# Substitutions in a nanobody designed against NrdH

The target is the glutaredoxin-like protein NrdH from Microbacterium, and the binder is a nanobody (VHH) of 116 residues.

Target sequence: MSLPSHLTAPPSGDITVWTKPSCVQCTAVKRRLTEAGVPFTERDLTAEEHESDLEYFRKLGYRSAPITAHGAVAVPGFVPAEIDRIIAAWRAEKDAEVGA

Starting nanobody sequence: QVQLQESGGGLVQAGGSLRLSCAASGNISSINFVGWYRQAPGKEREFVAGIVGDDTDYADSVKGRFTISRDNAKNTVYLQMNSLKPEDTAVYYCAASDSDDLDDYWGQGTQVTVSS

A model of the two together, with the target as the first chain:
């Protein structure tokens, strides 16, 4: 399932972390990405400009922040193994871009 | 509905240790994340440590000094705090999330004061 075009996600291959205010798991996700040296865009899922994004995630069954997105892959919540898989995939993609 | 109760805070000398407990009760079957957060006076609440299943994560400022663990039989998560520093002085909060709700659950907090 791909993210809808109105999600204003960064270019394909980049990582977006959808957050909310006072988010217990969002801090954990962002720190793991930062410690791995992986850049990401943070977007507030509760902001008015992201209302359609919230609605889309709810239709997919994702009811809470954080949501960590890398291309067509989205991980709800803080799941270290899944965040690490996203990190590995991002790095492999960047290595391929450099070698090209 | 989930209730979280912290305990184990107190006054301790720098270099000392404390173990915080977070007991969970209520409808806890869908809880997938439990974490510890802290807030010093005049600062924003910050992440300290979290646990999901057997996976753990820590803020850089506490790595090597703090350990999060879980006792599923008691529905309790612990934060073992060693080598405490005055900078660790804060109200410590237990927090939990589930995959089904947009809201998080918070305890009322326990004060940790580390004297130099």
């Amino acid at each position: 399932m791909s993210l809808p075009s109105h999600l204003t996600a960064p270019p394909s291959g980049d990582i977006t972390v959808w957050t909310k205010p006072s988010c217990v798991q969002c801090t954990a996700v962002k720190r793991r990405l930062t410690e791995a040296g992986v850049p990401f865009t943070e977007r507030d899922l509760t902001a008015e400009e992201h209302e359609s994004d919230l609605e889309y995630f709810r239709k997919l069954g994702y009811r809470s922040a954080p949501i960590t997105a890398h291309g067509a892959v989205a991980v709800p919540g803080f799941v270290p193994a899944e965040i690490d898989r996203i990190i590995a995939a991002w790095r492999a993609e960047k290595d391929a871009e450099v070698g090209a | 509905q989930v209730q979280l109760q912290e305990s184990g805070g107190g006054l301790v000398q720098a270099g000392g240790s404390l173990r915080l407990s977070c007991a969970a009760s209520g409808n806890i079957s869908s809880i997938n994340f439990v974490g510890w957060y802290r807030q010093a006076p005049g600062k924003e609440r910050e992440f300290v440590a979290g646990i999901v299943g057997d996976d753990t994560d820590y803020a850089d400022s506490v790595k090597g000094r703090f350990t999060i663990s879980r006792d599923n039989a008691k529905n309790t998560v612990y934060l073992q705090m060693n080598s405490l520093k005055p900078e660790d002085t804060a109200v410590y909060y237990c927090a939990a999330s589930d995959s089904d709700d947009l809201d998080d659950y918070w305890g009322q907090g326990t004060q940790v004061t580390v004297s130099s």

The site comprises target residues V24, Q25, T27, A28, R31, R32, E35 and P80 in helices, and K20, S22, C23, R63, S64, A65 and F78 in loops. Numbering is sequential along each chain and follows no antibody scheme. Below, residues belong to the nanobody unless they are assigned to the target.

Every structure described here, like every gain, loss or lack of change, is a computational estimate rather than a measurement. Each candidate is made from the incumbent, the best design up to that point, and is compared with it.

## 1. Candidate D101G

D101G removes an acidic side chain from CDR3. The starting design cannot be placed reliably on the target, so the aspartate has no assignable partners. Predicted binding is stronger, and the substitution is kept. The backbone of G101 forms hydrogen bonds with target K20 and S64. Glycine allows backbone angles that other residues disfavor, which may let the loop settle against this surface.

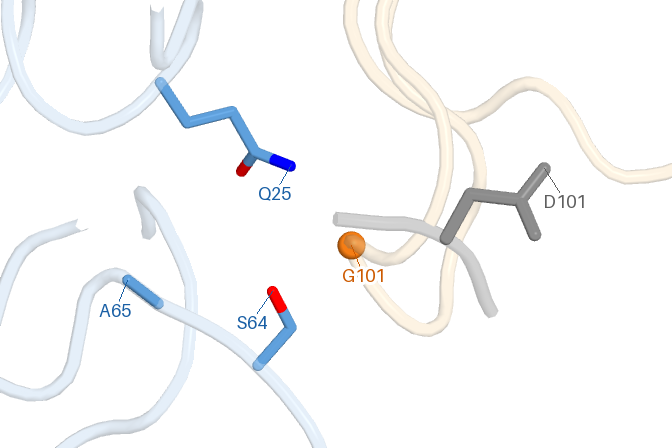
D101G is shown with the old binder laid onto the new pose, the old residue in gray, the new in orange, and target Q25, S64 and A65 in blue. Throughout, dashed lines are the polar contacts of just the one model drawn; the text follows the consensus of the predictions, so the two can differ.

## 2. Candidate A96V

A96V enlarges a CDR3 residue that only grazes target V24. The candidate is superior by the score and becomes the incumbent. Valine touches target V24 just as lightly. Elsewhere, W106 gains a hydrogen bond to the backbone of target S22, while D55 stops resting against target P80. The benefit may be indirect, with the branched side chain adjusting the base of CDR3.

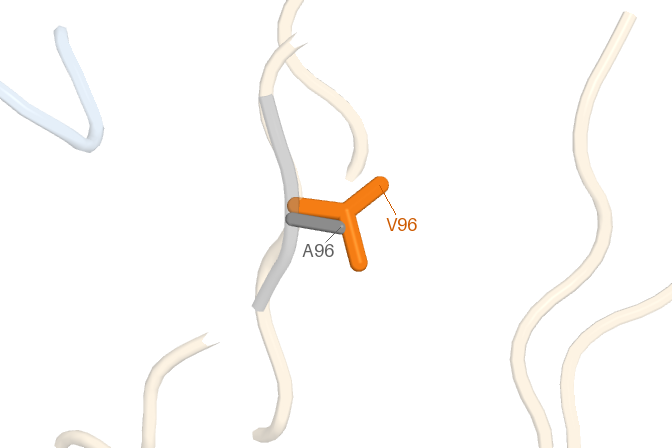
A96V is shown with no target residue near enough to draw.

## 3. Candidate D57W

In CDR2, D57 forms salt bridges with target R31 and R32 and lies against target F78; D57W puts a large, neutral ring system in its place. The modelled interaction gets much weaker, and D57 is retained. The variant has no dependable placement on the target. Loss of charge pairing, together with added bulk, is a plausible cause.

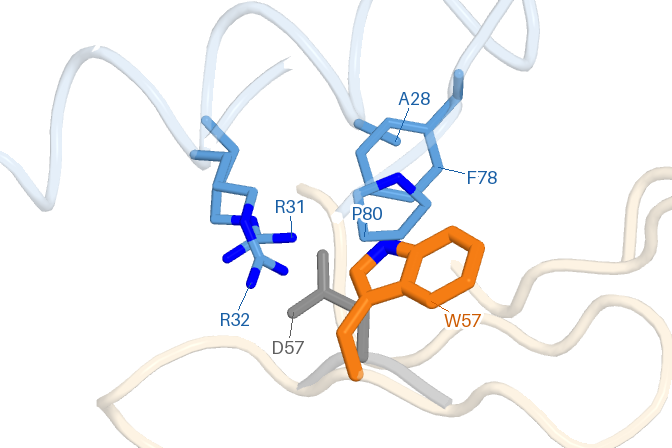
D57W is laid onto the earlier design's pose, beside target A28, R31, R32, F78 and P80.

## 4. Candidate Y105R

Y105R exchanges a CDR3 tyrosine, in marginal contact with target V24, for a flexible, positively charged residue. The result is stronger predicted binding, so R105 is carried forward. Arginine makes the same marginal contact, and the contacts do not explain the gain.

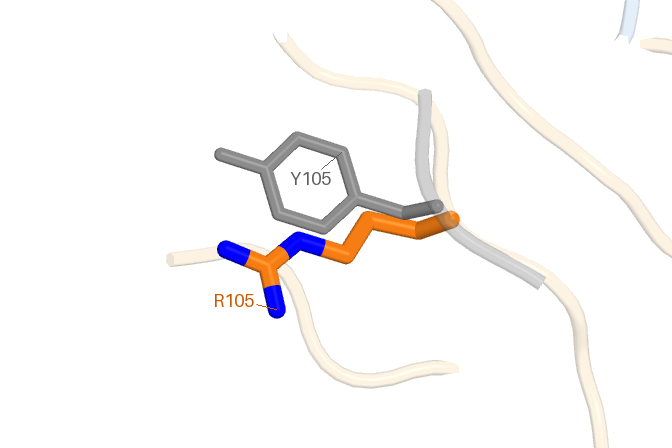
Y105R is shown without target residues, none being close enough.

## 5. Candidate V52L/G101D

V52L lengthens a CDR2 side chain seated on target F78 and P80, while G101D restores aspartate where the backbone bonds to target K20 and S64. This pair is far inferior by the score, and neither substitution is kept. No reliable complex emerges. The return of aspartate is a reasonable suspect in light of candidate 1, but its effect cannot be separated from that of leucine.

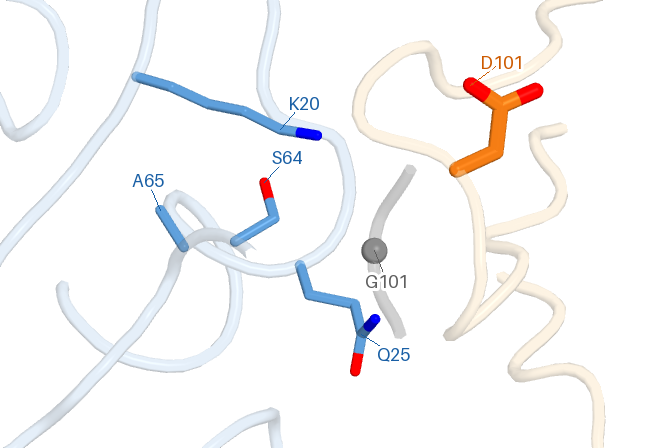
G101D is laid onto the earlier design's pose, with target K20, Q25, S64 and A65.

## 6. Candidate V52W

V52W introduces an aromatic side chain where valine meets target F78 and P80. Predicted binding is much weaker, and valine stays. Tryptophan still lies against both residues, but D57 loses its contact with target F78, and S97 its contact with target V24. The larger ring probably shifts the nanobody enough to disturb both CDR2 and CDR3.

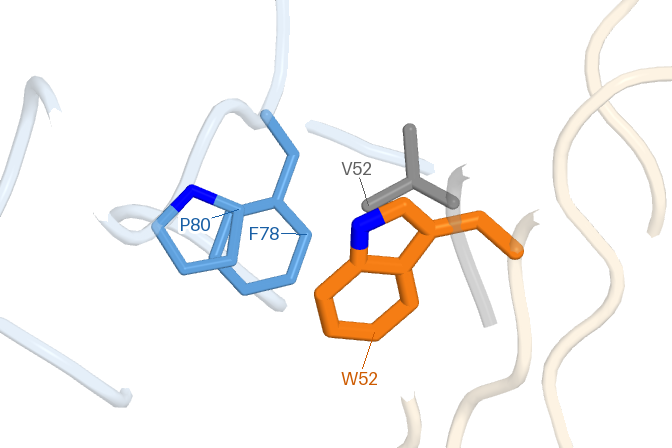
V52W is shown with target F78 and P80.

## 7. Candidate L102W

L102 in CDR3 rests against target R63 and S64, and L102W gives it a broader side chain that can donate a hydrogen bond. The modelled interaction gets weaker, leaving the incumbent unchanged. W102 keeps both partners, leans on target K20, and forms hydrogen bonds from its own backbone to target K20 and from its side chain to the backbone of target R63. These added contacts do not account for the decline, and they show that a richer set of contacts need not mean a better design.

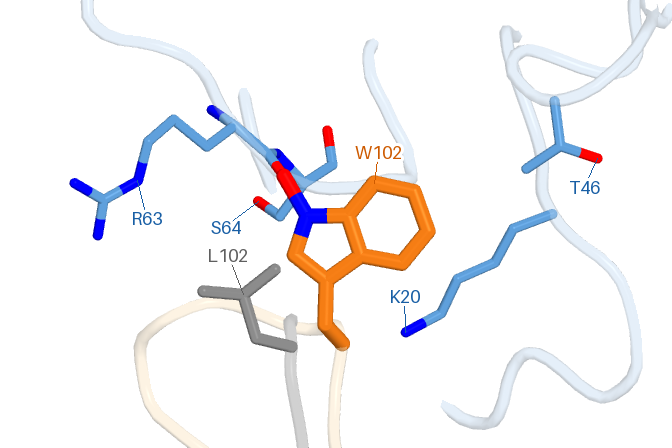
L102W is shown with target K20, T46, R63 and S64.

## 8. Candidate S97N

S97N alters a CDR3 serine that fits against target V24 and Q25 and forms a hydrogen bond with the latter. By the score, the candidate is far inferior, and it is set aside. Its position on the target is uncertain. Asparagine is also polar, but its longer amide side chain may not fit where the small hydroxyl does.

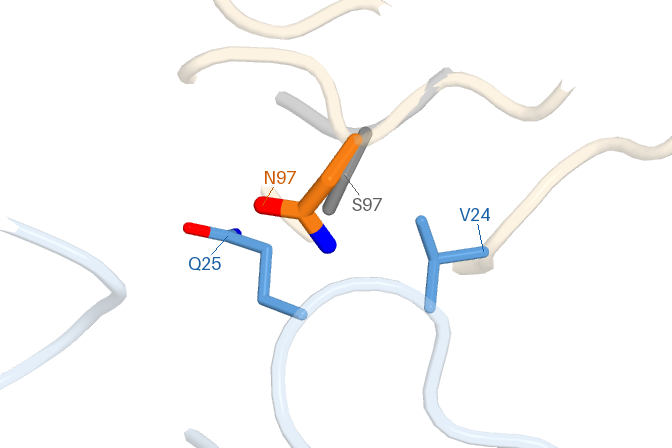
S97N is laid onto the earlier design's pose, next to target V24 and Q25.

## 9. Candidate G101S

G101S adds a small polar side chain to the residue whose backbone bonds with target K20 and S64. Much weaker predicted binding follows, and glycine is retained. Serine lacks those hydrogen bonds and only brushes target R63 and S64. That so small an addition costs so much suggests that the loop depends on a conformation suited to glycine.

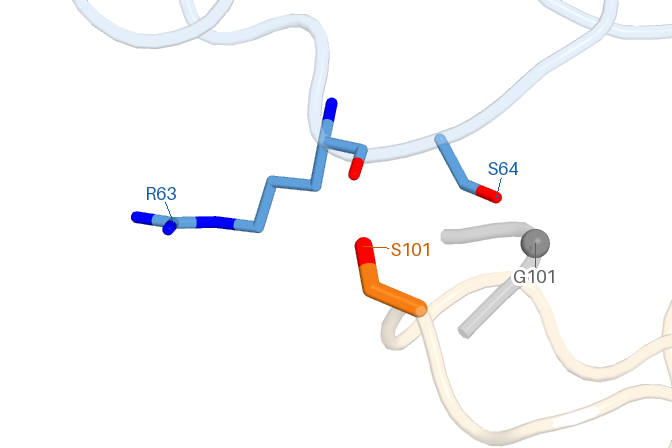
G101S is shown with target R63 and S64, the old binder laid onto the new pose.

## 10. Candidate D100A

D100A removes a CDR3 carboxylate that pairs with target R63. Predicted binding is essentially unchanged, and the incumbent keeps D100. Alanine makes only glancing contact with target S64 and A65, while the backbone of D98 gains a hydrogen bond to target Q25. Either the salt bridge contributes little, or the new bond offsets its loss.

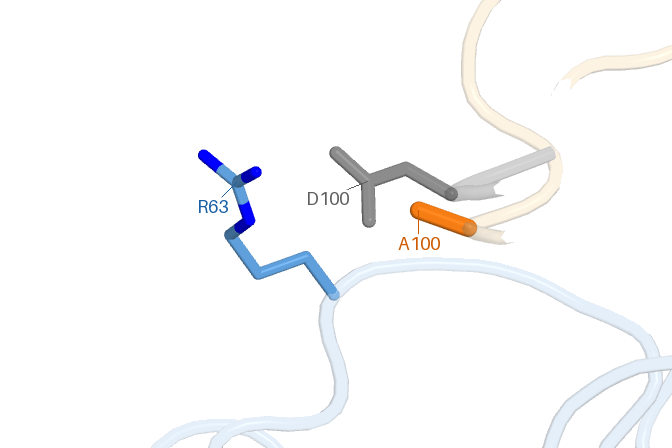
D100A is shown with target R63.

## 11. Candidate D57G

D57G deletes the side chain that bridges to target R31 and R32 and touches target F78. The candidate is inferior by the score and is not adopted. Glycine sits at the fringe of target R32, F78 and P80. E46 gains a salt bridge with target R31 and F47 meets target F78, but V52 loses its hold on target P80, as does S97 on target V24. The new contacts apparently fall short of compensating. Taken with D57W, this suggests that the aspartate itself matters, beyond any need to avoid bulk.

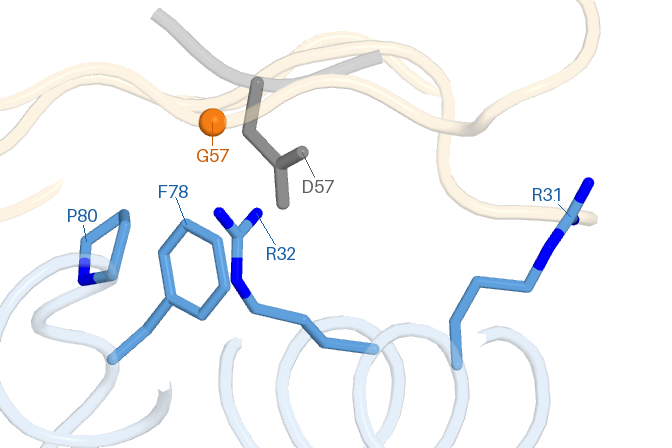
D57G is shown with target R31, R32, F78 and P80.

## 12. Candidate D54G/D55E

D54G/D55E changes adjacent CDR2 aspartates, of which D54 has no persistent target partner and D55 only skims target P80. The modelled interaction gets stronger, and both substitutions enter the incumbent. G54 likewise has no lasting contact, and E55 remains at the edge of target P80. Farther away, F33 now lies against target A28, and the backbone of D98 bonds to target Q25. A change in CDR2 shape may reseat the nanobody, although neither substitution can be credited alone.

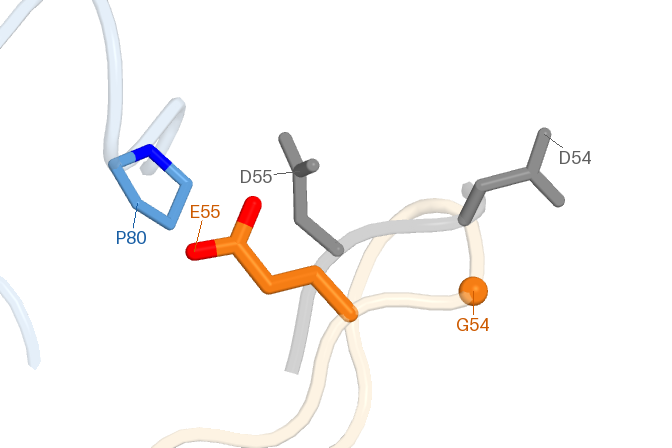
D54G and D55E are shown with target P80.

## 13. Candidate E55S/G101D

E55S shortens the side chain bordering target P80, and G101D replaces the glycine bonded to target K20 and S64. Predicted binding is far weaker, so the incumbent stands. Neither new residue keeps a consistent contact. Also lost are the D98 backbone bond to target Q25 and the contacts of D100 and L102 with target R63. These losses cluster around position 101, in keeping with its earlier sensitivity, but E55S may contribute.

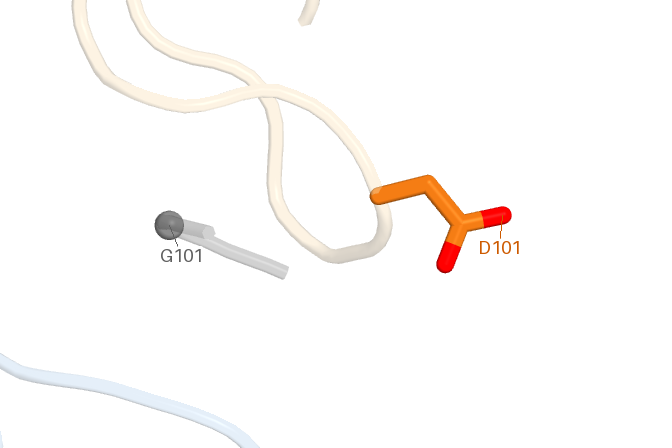
G101D is shown with the old binder laid onto the new pose and no target residue close enough to draw.

## 14. Candidate R105I

R105I places a branched hydrophobic residue where arginine lightly touches target V24. The score marks this candidate as inferior, and arginine remains. Isoleucine has the same faint contact, but L102 no longer rests on target R63 and S64. Since arginine outperforms both tyrosine and isoleucine, its charge or flexibility may help arrange the neighboring loop.

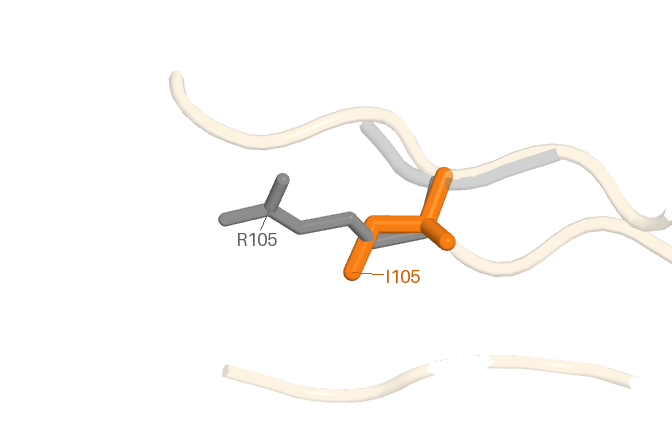
R105I is shown with no target residue within drawing range.

## 15. Candidate Y58L

Y58L replaces a CDR2 tyrosine at the periphery of target R31 and E35. The modelled interaction stays about the same, and the substitution is not carried forward. Leucine retains only a slight contact with target R31. The aromatic ring and its hydroxyl appear to offer little that leucine cannot.

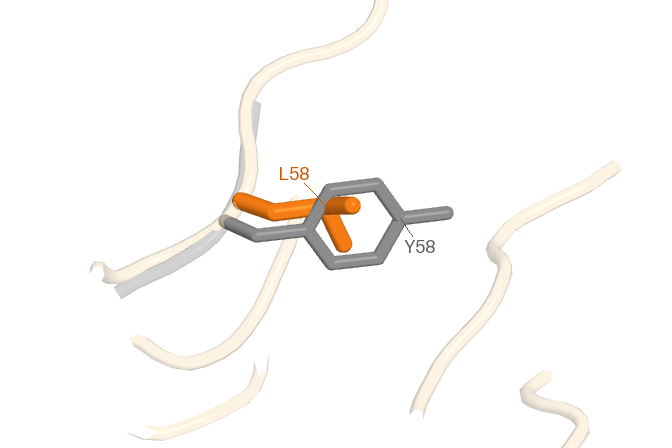
Y58L is shown with no target residue near enough to include.

## 16. Candidate G101K

G101K introduces a long, basic side chain where the backbone engages target K20 and S64. Predicted binding is weaker, and G101 stays. Lysine finds no stable partner, while the D98 backbone bond to target Q25 and the D100 salt bridge with target R63 disappear. Lysine costs less than the much smaller serine, so backbone geometry is a likelier explanation for the glycine preference than size alone.

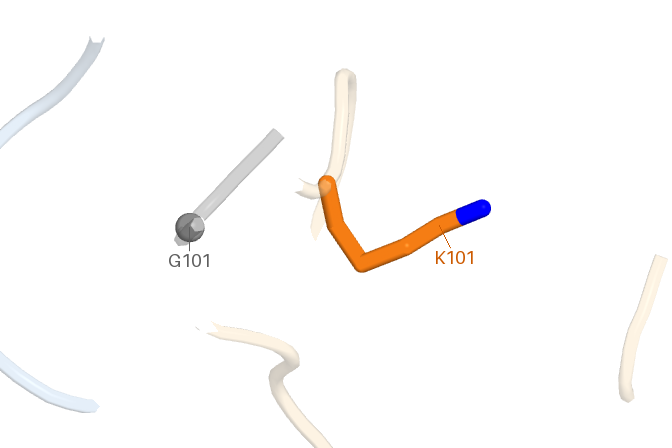
G101K is shown with the old binder laid onto the new pose, and no target residue lies close enough to appear.

## 17. Candidate D104N

D104 in CDR3 forms a salt bridge with target K20, lies against target V24 and accepts a hydrogen bond from that valine's backbone. D104N removes the charge while nearly preserving the shape. The modelled interaction gets weaker, and aspartate is retained. Asparagine keeps both interactions with target V24 but loses the salt bridge. G101 loses its bonds to target K20 and S64, and D100 trades its salt bridge with target R63 for a backbone bond to target S64. The charge pair probably helps hold this stretch of CDR3 in place.

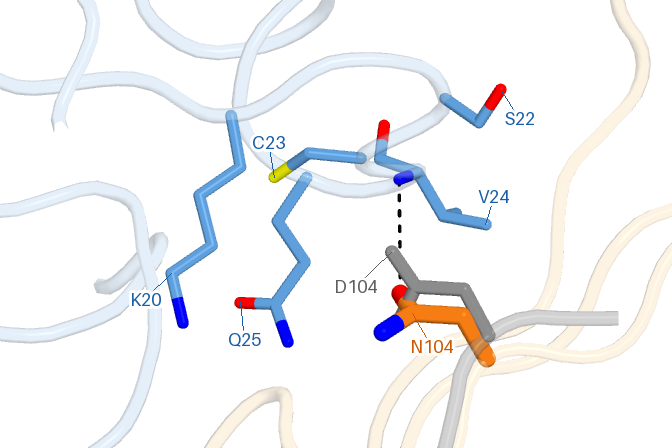
D104N is shown with target K20, S22, C23, V24 and Q25.

## The final design and what the predictions favor

The best design overall is candidate 12, which carries D54G/D55E/A96V/D101G/Y105R. Its predicted binding is far stronger than that of the starting nanobody, and its interface is modelled with confidence.

Final nanobody sequence: QVQLQESGGGLVQAGGSLRLSCAASGNISSINFVGWYRQAPGKEREFVAGIVGGETDYADSVKGRFTISRDNAKNTVYLQMNSLKPEDTAVYYCAVSDSDGLDDRWGQGTQVTVSS

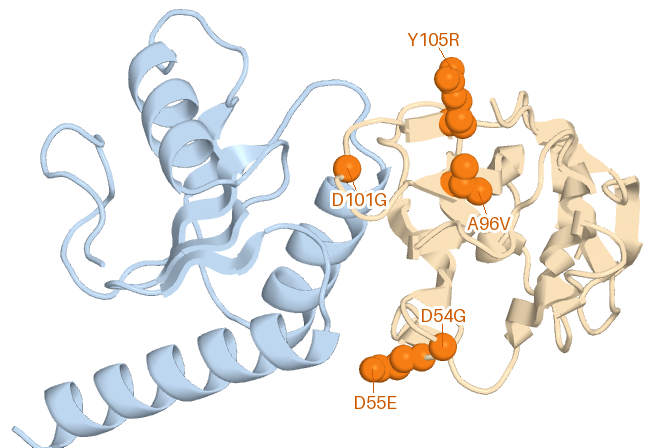
The whole final complex is shown with the target in pale blue, the nanobody in pale orange, and side chains that differ from the start as orange spheres.

The modelled interface centers on target V24, which is surrounded by F33, Y37, A95, S97, D104 and W106. Framework residues take part: Y37 and W106 bond to the target backbone, F47 covers target A28 and R31, and the backbone of D60 bonds to target E35 despite their like charges. These framework positions are not varied, so their preferences remain untested.

The predictions favor aspartate at 57, facing target R31 and R32, and at 104, facing target K20. They also favor glycine at 101 for backbone bonding to target K20 and S64, a small hydroxyl at 97 beside target Q25, and moderately sized aliphatic residues at 52 and 102. V96, R105 and the G54/E55 pair help with little direct contact, whereas alanine at 100 and leucine at 58 make little difference. The changes to avoid, by these predictions, are neutralizing 57 or 104, adding a side chain at 101, enlarging 97 to asparagine, and placing tryptophan at 52, 57 or 102.